Student: What is the target?

Tutor: A T/G mismatch-specific endonuclease, a DNA repair enzyme, from Pseudomonadota.

Student: Here is its sequence: MAAIRSRDTKPELIIRKGLHAQGFRFRLQGRDLPGRPDLVFPKYHALLWVHGCFWHGHSCPLFHWPKSREDFWRAKIGRNQERDAATWAAARAAGWRCGVIWECALKGRGRLSPGHDIDSLACWLSSDAVEFCIEGQWIDNAAYPPA

And the starting minibinder: DIFEEDLSLLMRLFEKAKKSNNIEEDLDKLIKVLAKMSDEVIESFLDKIEDLFPEIDYNFRHELEERIREYFAEEN

The two are predicted to dock like this:
Amino acid sequence: MAAIRSRDTKPELIIRKGLHAQGFRFRLQGRDLPGRPDLVFPKYHALLWVHGCFWHGHSCPLFHWPKSREDFWRAKIGRNQERDAATWAAARAAGWRCGVIWECALKGRGRLSPGHDIDSLACWLSSDAVEFCIEGQWIDNAAYPPA
Amino acid sequence: DIFEEDLSLLMRLFEKAKKSNNIEEDLDKLIKVLAKMSDEVIESFLDKIEDLFPEIDYNFRHELEERIREYFAEEN
């Protein structure tokens, strides 16, 4: 049996397979919508983004500012965060329910149990809540700020 | 002109990795080459591929972002 590597467990595949198993219908990559969401759920009038913690500057233990090219990355990540905020605001103003799943909920030491991410997402989709955010859970044994 | 050649090289490596039977190896090669480029070239490359992300397999996009993180964020 080949060893399972972290690169073989893909966040989008986990989400797609889990949602499909529960009977949810969705469209991938809403190119024609505000912020080009990763998943679109027309029946639930909901949009979902799957954010890489580094690429989007998440306040979690998976994120560290690089020591090389630090000024470049601070500017790039900063622009990404500004775009994320504008995208969220535009989608909400257009009447969409908006959700985000952070990478740290799916991978790494703080990842949630198998299926918990999908169950939480399914619960949100079936609810009246307009916003959704799920992220990894961390033991507070290092000076990391809580989310 | 060197700017254009460097960007063209990165784009060719990117396209090769998208079609690869060994994505891990080809992405590692791309990232190592990317890391040697100027900030200006890196920025232009990232902007260019981000415009393509809606048309690119989501898992490939996520794998690329992960490898950029591994190389740059973890001091490699």

What is the site like?

Tutor: It combines aromatic residues, including target F54, W55 and W73, with many lysines and arginines. The binder meets it mainly through helices 3 and 4. All structures and outcomes here are computed, not measured. Each trial makes swaps in the incumbent, the best binder so far.

Student: Would D39E+E50Q+H62Y help or hurt the interaction?

Tutor: Help, by prediction, so this becomes the incumbent. Binder Y62 keeps histidine's contact with target P11 and adds hydrogen bonds to E103 and K107. E39 retains the salt bridge to target R69, while Q50 trades bridges to target K76 and R83 for hydrogen bonds to K76 and N80. No swap can be credited alone.

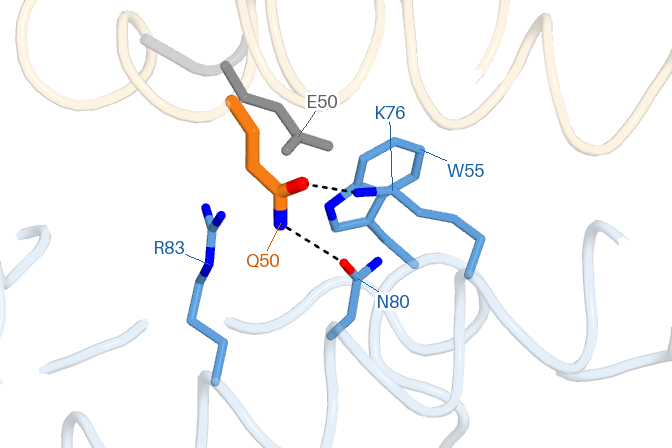
E50Q beside target W55, K76, N80 and R83, with the old side chain gray, the new orange and target residues blue. Each close-up shows one of several predicted models, with close polar atoms joined by dashes; some don't hold up in repeat predictions, and the text doesn't count them.

Student: I'm tempted to drop E39Y+Q50F+F72V. Would I miss a better binder?

Tutor: No, predicted binding falls sharply, and no reliable pose emerges. The swaps remove polar partners of target R69 and K76 and shrink the side chain against target W73; any could be responsible.

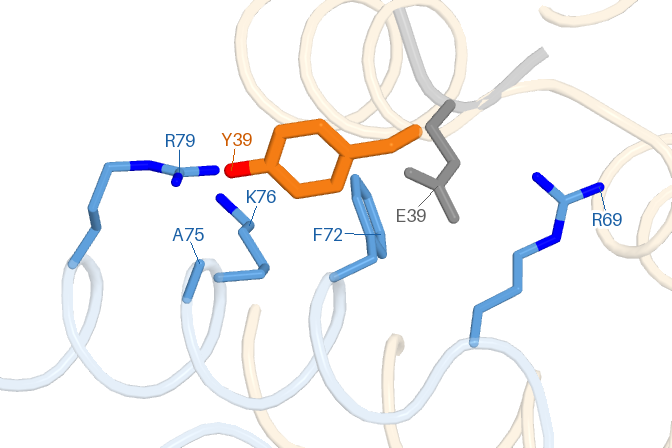
E39Y overlaid on the incumbent's pose, near target R69, F72 and K76.

Student: Does A35E+L46A+P54E leave binding intact?

Tutor: No, it is predicted to be badly impaired, with the binder's placement uncertain. Binder L46 lies against target W55, F72, W73 and K76, so alanine may leave a cavity, though the other swaps could contribute.

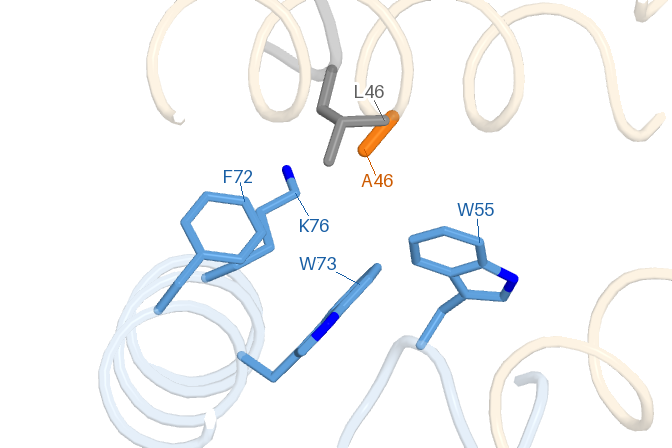
L46A among target W55, F72, W73 and K76.

Student: Would I56A+N76L help or hurt?

Tutor: Hurt, in the prediction. Binder position 56 loses its backbone hydrogen bond to target Q29, and the new leucine only grazes target S68. Binder F53 also loses contact with target W55.

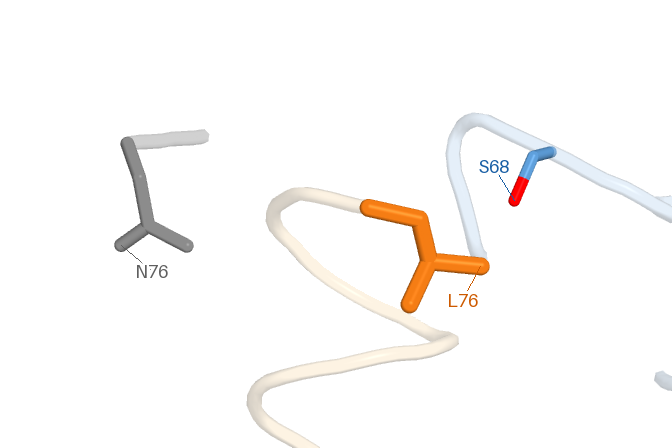
N76L near target S68, with the old binder overlaid on the new pose.

Student: Would I lose anything by dropping F53R?

Tutor: Yes, keep it: it is predicted to bind better and becomes the incumbent. The phenylalanine rested on target W55; arginine instead forms a salt bridge with target D38, and binder Y58 gains contacts with target K10, E12 and L13. These apparently outweigh the polar contacts lost elsewhere.

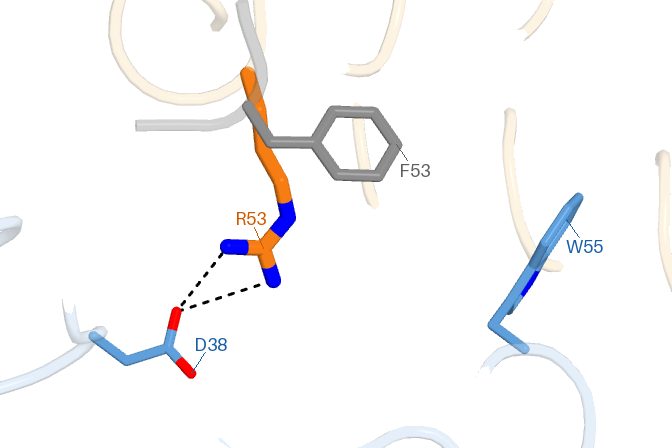
F53R with target D38 and W55.

Student: Does binding survive R53Q+F72L?

Tutor: It is predicted to weaken greatly. Neutral glutamine loses the bridge to target D38, and binder Y58 gives up some recent contacts, which suggests the charge matters. But position 72 also trades packing on target W73 for a backbone hydrogen bond.

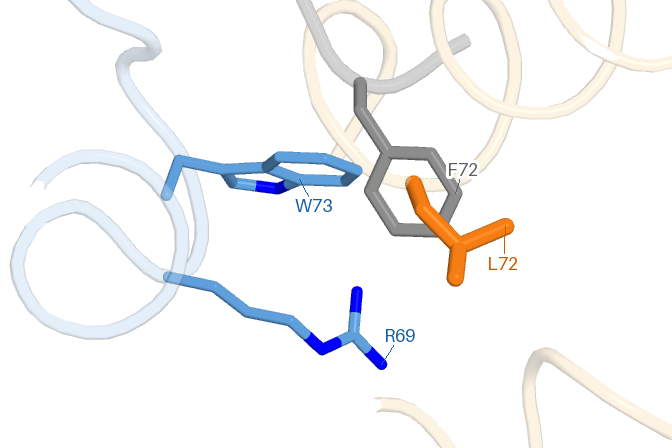
F72L near target R69 and W73.

Student: Is M37A+E43D+P54D a help or a hindrance?

Tutor: A predicted help, and the new incumbent. Binder D54 adds a salt bridge to target R36 where proline only packed. D43 bridges both target K76 and R79, where glutamate bridged just R79. A37 keeps the backbone bond to target R69. Acids plausibly suit these basic patches.

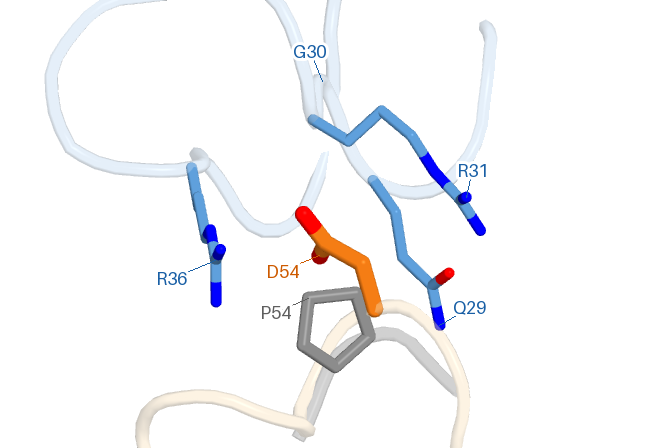
P54D beside target Q29, G30, R31 and R36.

Student: Suppose I drop E65L+F72I. Am I missing an improvement?

Tutor: No, predicted binding is about the same, so the incumbent stays. L65 still lies against target W55, and I72 adds target F54 and P66 to its W73 contact. Lost contacts, including binder R61's bridge to target E12, may offset this.

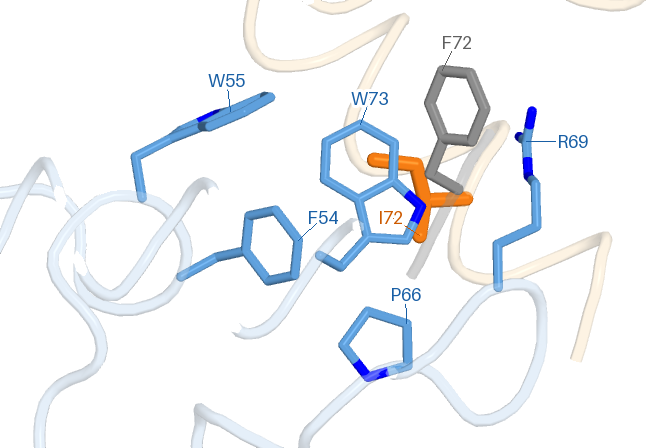
F72I among target F54, W55, P66, R69 and W73.

Student: Does R69P+A73M preserve binding?

Tutor: Yes, and it is predicted to improve it, so both carry forward. Binder P69 touches target W55 as well as F54, and M73 reaches beyond F54 to target P66. Binder F72 gains contacts with target P66 and K67. Nonpolar side chains seem to suit this surface, although neither swap is isolated.

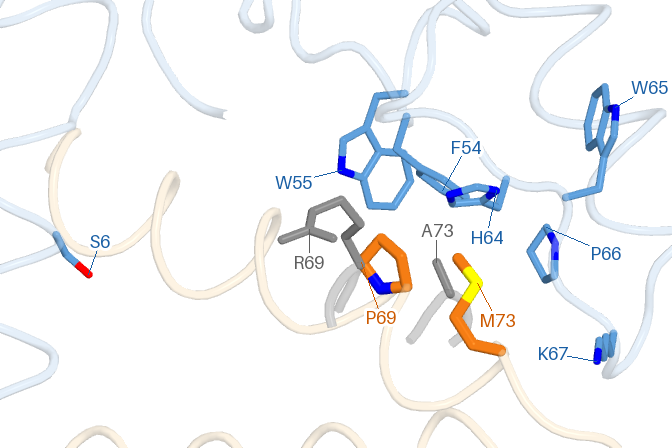
R69P and A73M near target F54, W55, H64 and P66.

Student: Would K36S+D47F+Y58F help or hurt?

Tutor: Hurt severely, by prediction, leaving no dependable pose. Binder K36 hardly meets the target, but D47 bridges target K76, and Y58 hydrogen-bonds to the backbone of target E12. Phenylalanine can supply neither side-chain interaction, which may explain the loss.

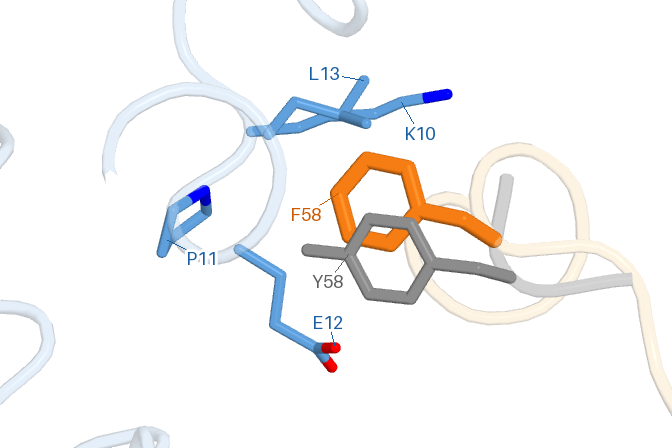
Y58F overlaid on the incumbent's pose, beside target K10, P11, E12 and L13.

Student: Could I drop D54Y+N59K+P69M without missing a better binder?

Tutor: Yes, it is expected to bind about equally. Y54 replaces bridges to target R31 and R36 with packing and hydrogen bonds along that loop. K59 touches target L13 instead of K10, and M69 keeps proline's partners. The exchanges seem to balance.

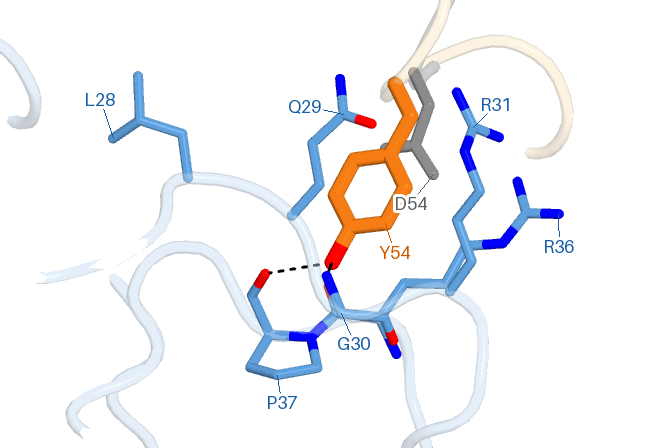
D54Y beside target Q29, G30, R31, R36 and P37.

Student: Does A35W leave binding intact?

Tutor: No, predicted binding declines. The backbone hydrogen bond to target R69 persists, so the contacts don't explain why.

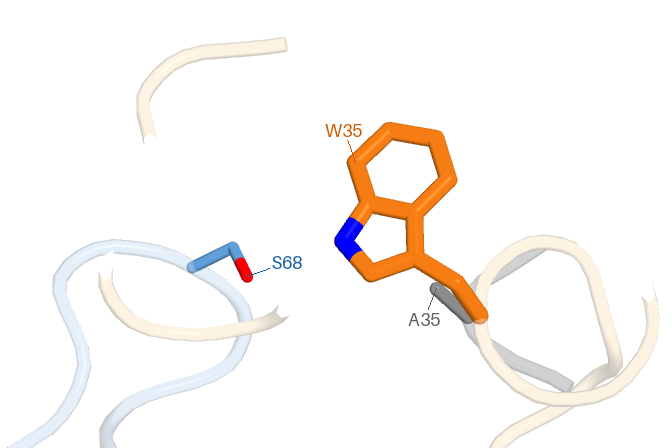
A35W near target S68.

Student: Which way does E65M+F72M+E74M push the interaction?

Tutor: Toward weaker predicted binding. M65 keeps its contact with target W55, and position 74 has little to lose. However, M72 lacks phenylalanine's backbone bonds to target K67 and S68, and binder R53 loses its bridge to target D38. Those losses are plausible causes.

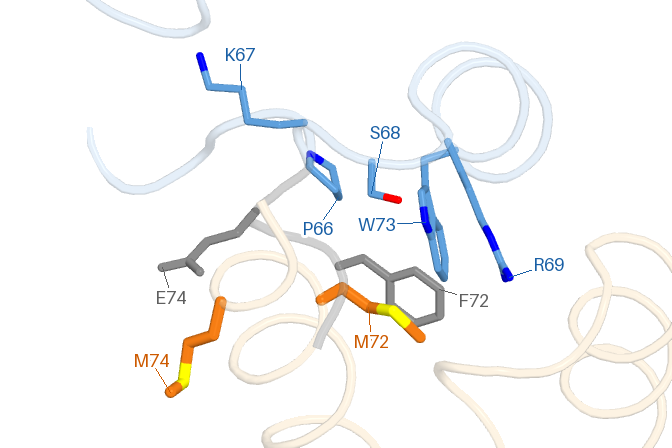
F72M and E74M near target P66, K67, S68, R69 and W73.

Student: I'm tempted to drop L46R. Would that be a loss?

Tutor: No, predicted binding collapses, with no trustworthy pose. This swap alone replaces the leucine against target W55, W73 and K76. A long, charged side chain probably fits poorly between tryptophans and beside a lysine.

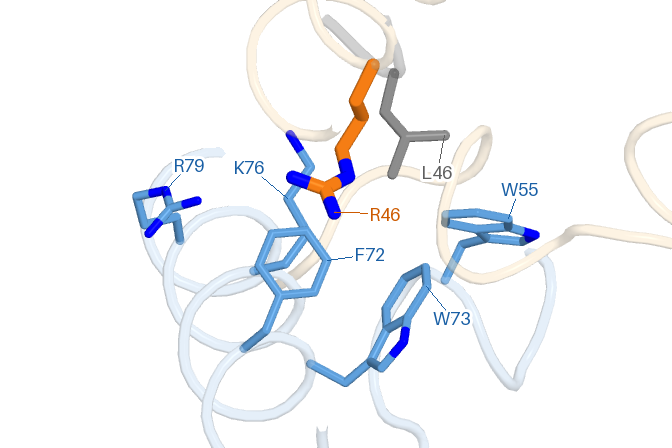
L46R overlaid on the incumbent's pose, among target W55, W73, K76 and R79.

Student: Does binding hold up with E39D+L46E?

Tutor: No, it is predicted to weaken. D39 bridges target R69 and E46 bridges target K76, yet position 46 no longer contacts target W73. The salt bridges apparently cannot replace leucine's nonpolar fit.

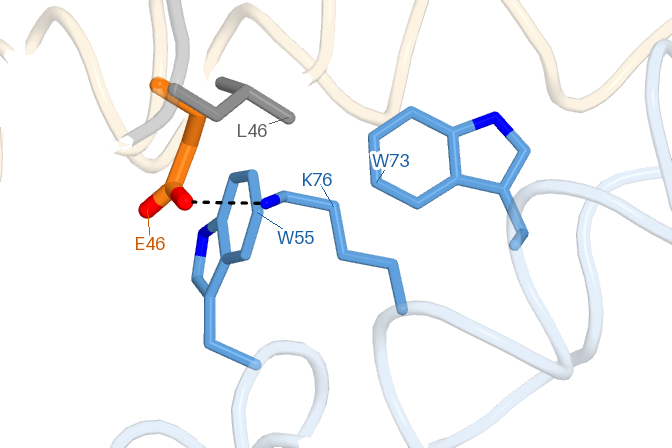
L46E with target W55, W73 and K76.

Student: Would D43Y+E55Y+N76S help or hurt?

Tutor: Hurt greatly, in the prediction, and the pose is unresolved. Binder E55 has no stable contact and N76 hydrogen-bonds to target S68. D43 is the likeliest suspect, since tyrosine cannot keep its bridges to target K76 and R79.

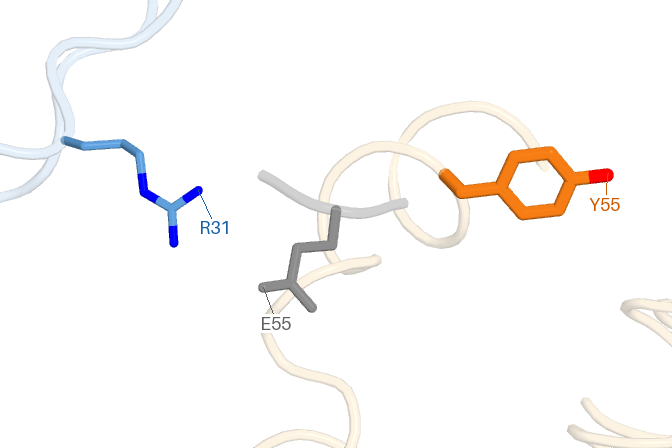
E55Y overlaid on the incumbent's pose, near target R31.

Student: Would dropping E65Y cost me a better binder?

Tutor: No, predicted binding is essentially unchanged. Tyrosine, like glutamate, lies against target W55 and keeps a backbone hydrogen bond to it, so the charge here seems dispensable.

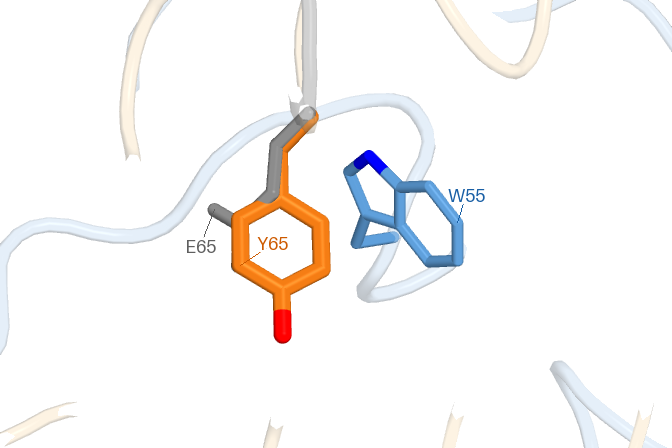
E65Y beside target W55.

Student: Does L46M+N59F leave binding intact?

Tutor: No, predicted binding drops steeply, without a credible pose. Methionine is nonpolar but may not match leucine's branched shape against target W55 and W73. Alternatively, phenylalanine may crowd target K10, which binder N59 touches.

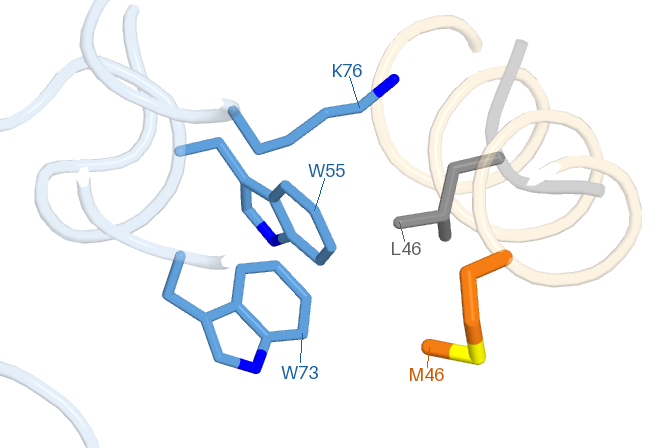
L46M overlaid on the incumbent's pose, among target W55, W73 and K76.

Student: Which design is best overall?

Tutor: The incumbent carrying D39E+E50Q+H62Y, F53R, M37A+E43D+P54D and R69P+A73M. It is predicted to bind far better than the start, with a confidently modelled interface.

Its sequence is: DIFEEDLSLLMRLFEKAKKSNNIEEDLDKLIKVLAKASEEVIDSFLDKIQDLRDEIDYNFRYELEERIPEYFMEEN

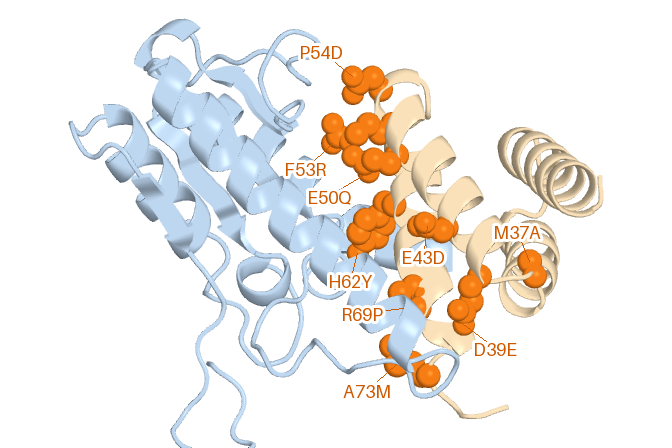
The final complex, with the target pale blue, the binder pale orange and side chains that differ from the start as orange spheres.

Student: So what does this target want from a binder?

Tutor: The predictions favor a nonpolar center with matched charges around it. Binder L46 fits against target W55 and W73, while P69, F72 and M73 cover the surface around target F54 and P66. Acids at binder 43 and 47 meet target K76, with 43 also reaching R79, and arginine at 53 pairs with target D38. Binder Y58 and Y62 combine packing with hydrogen bonds around target K10 to L13 and at K107. Position 54 appears to accept aspartate or tyrosine, and 65 glutamate or tyrosine.

The predictions argue against arginine at 46 and tryptophan at 35, each shown alone. Less certainly, since those swaps come in groups, they disfavor other replacements for L46 and removing the charges at 43, 47 and 53 or the hydroxyl at 58.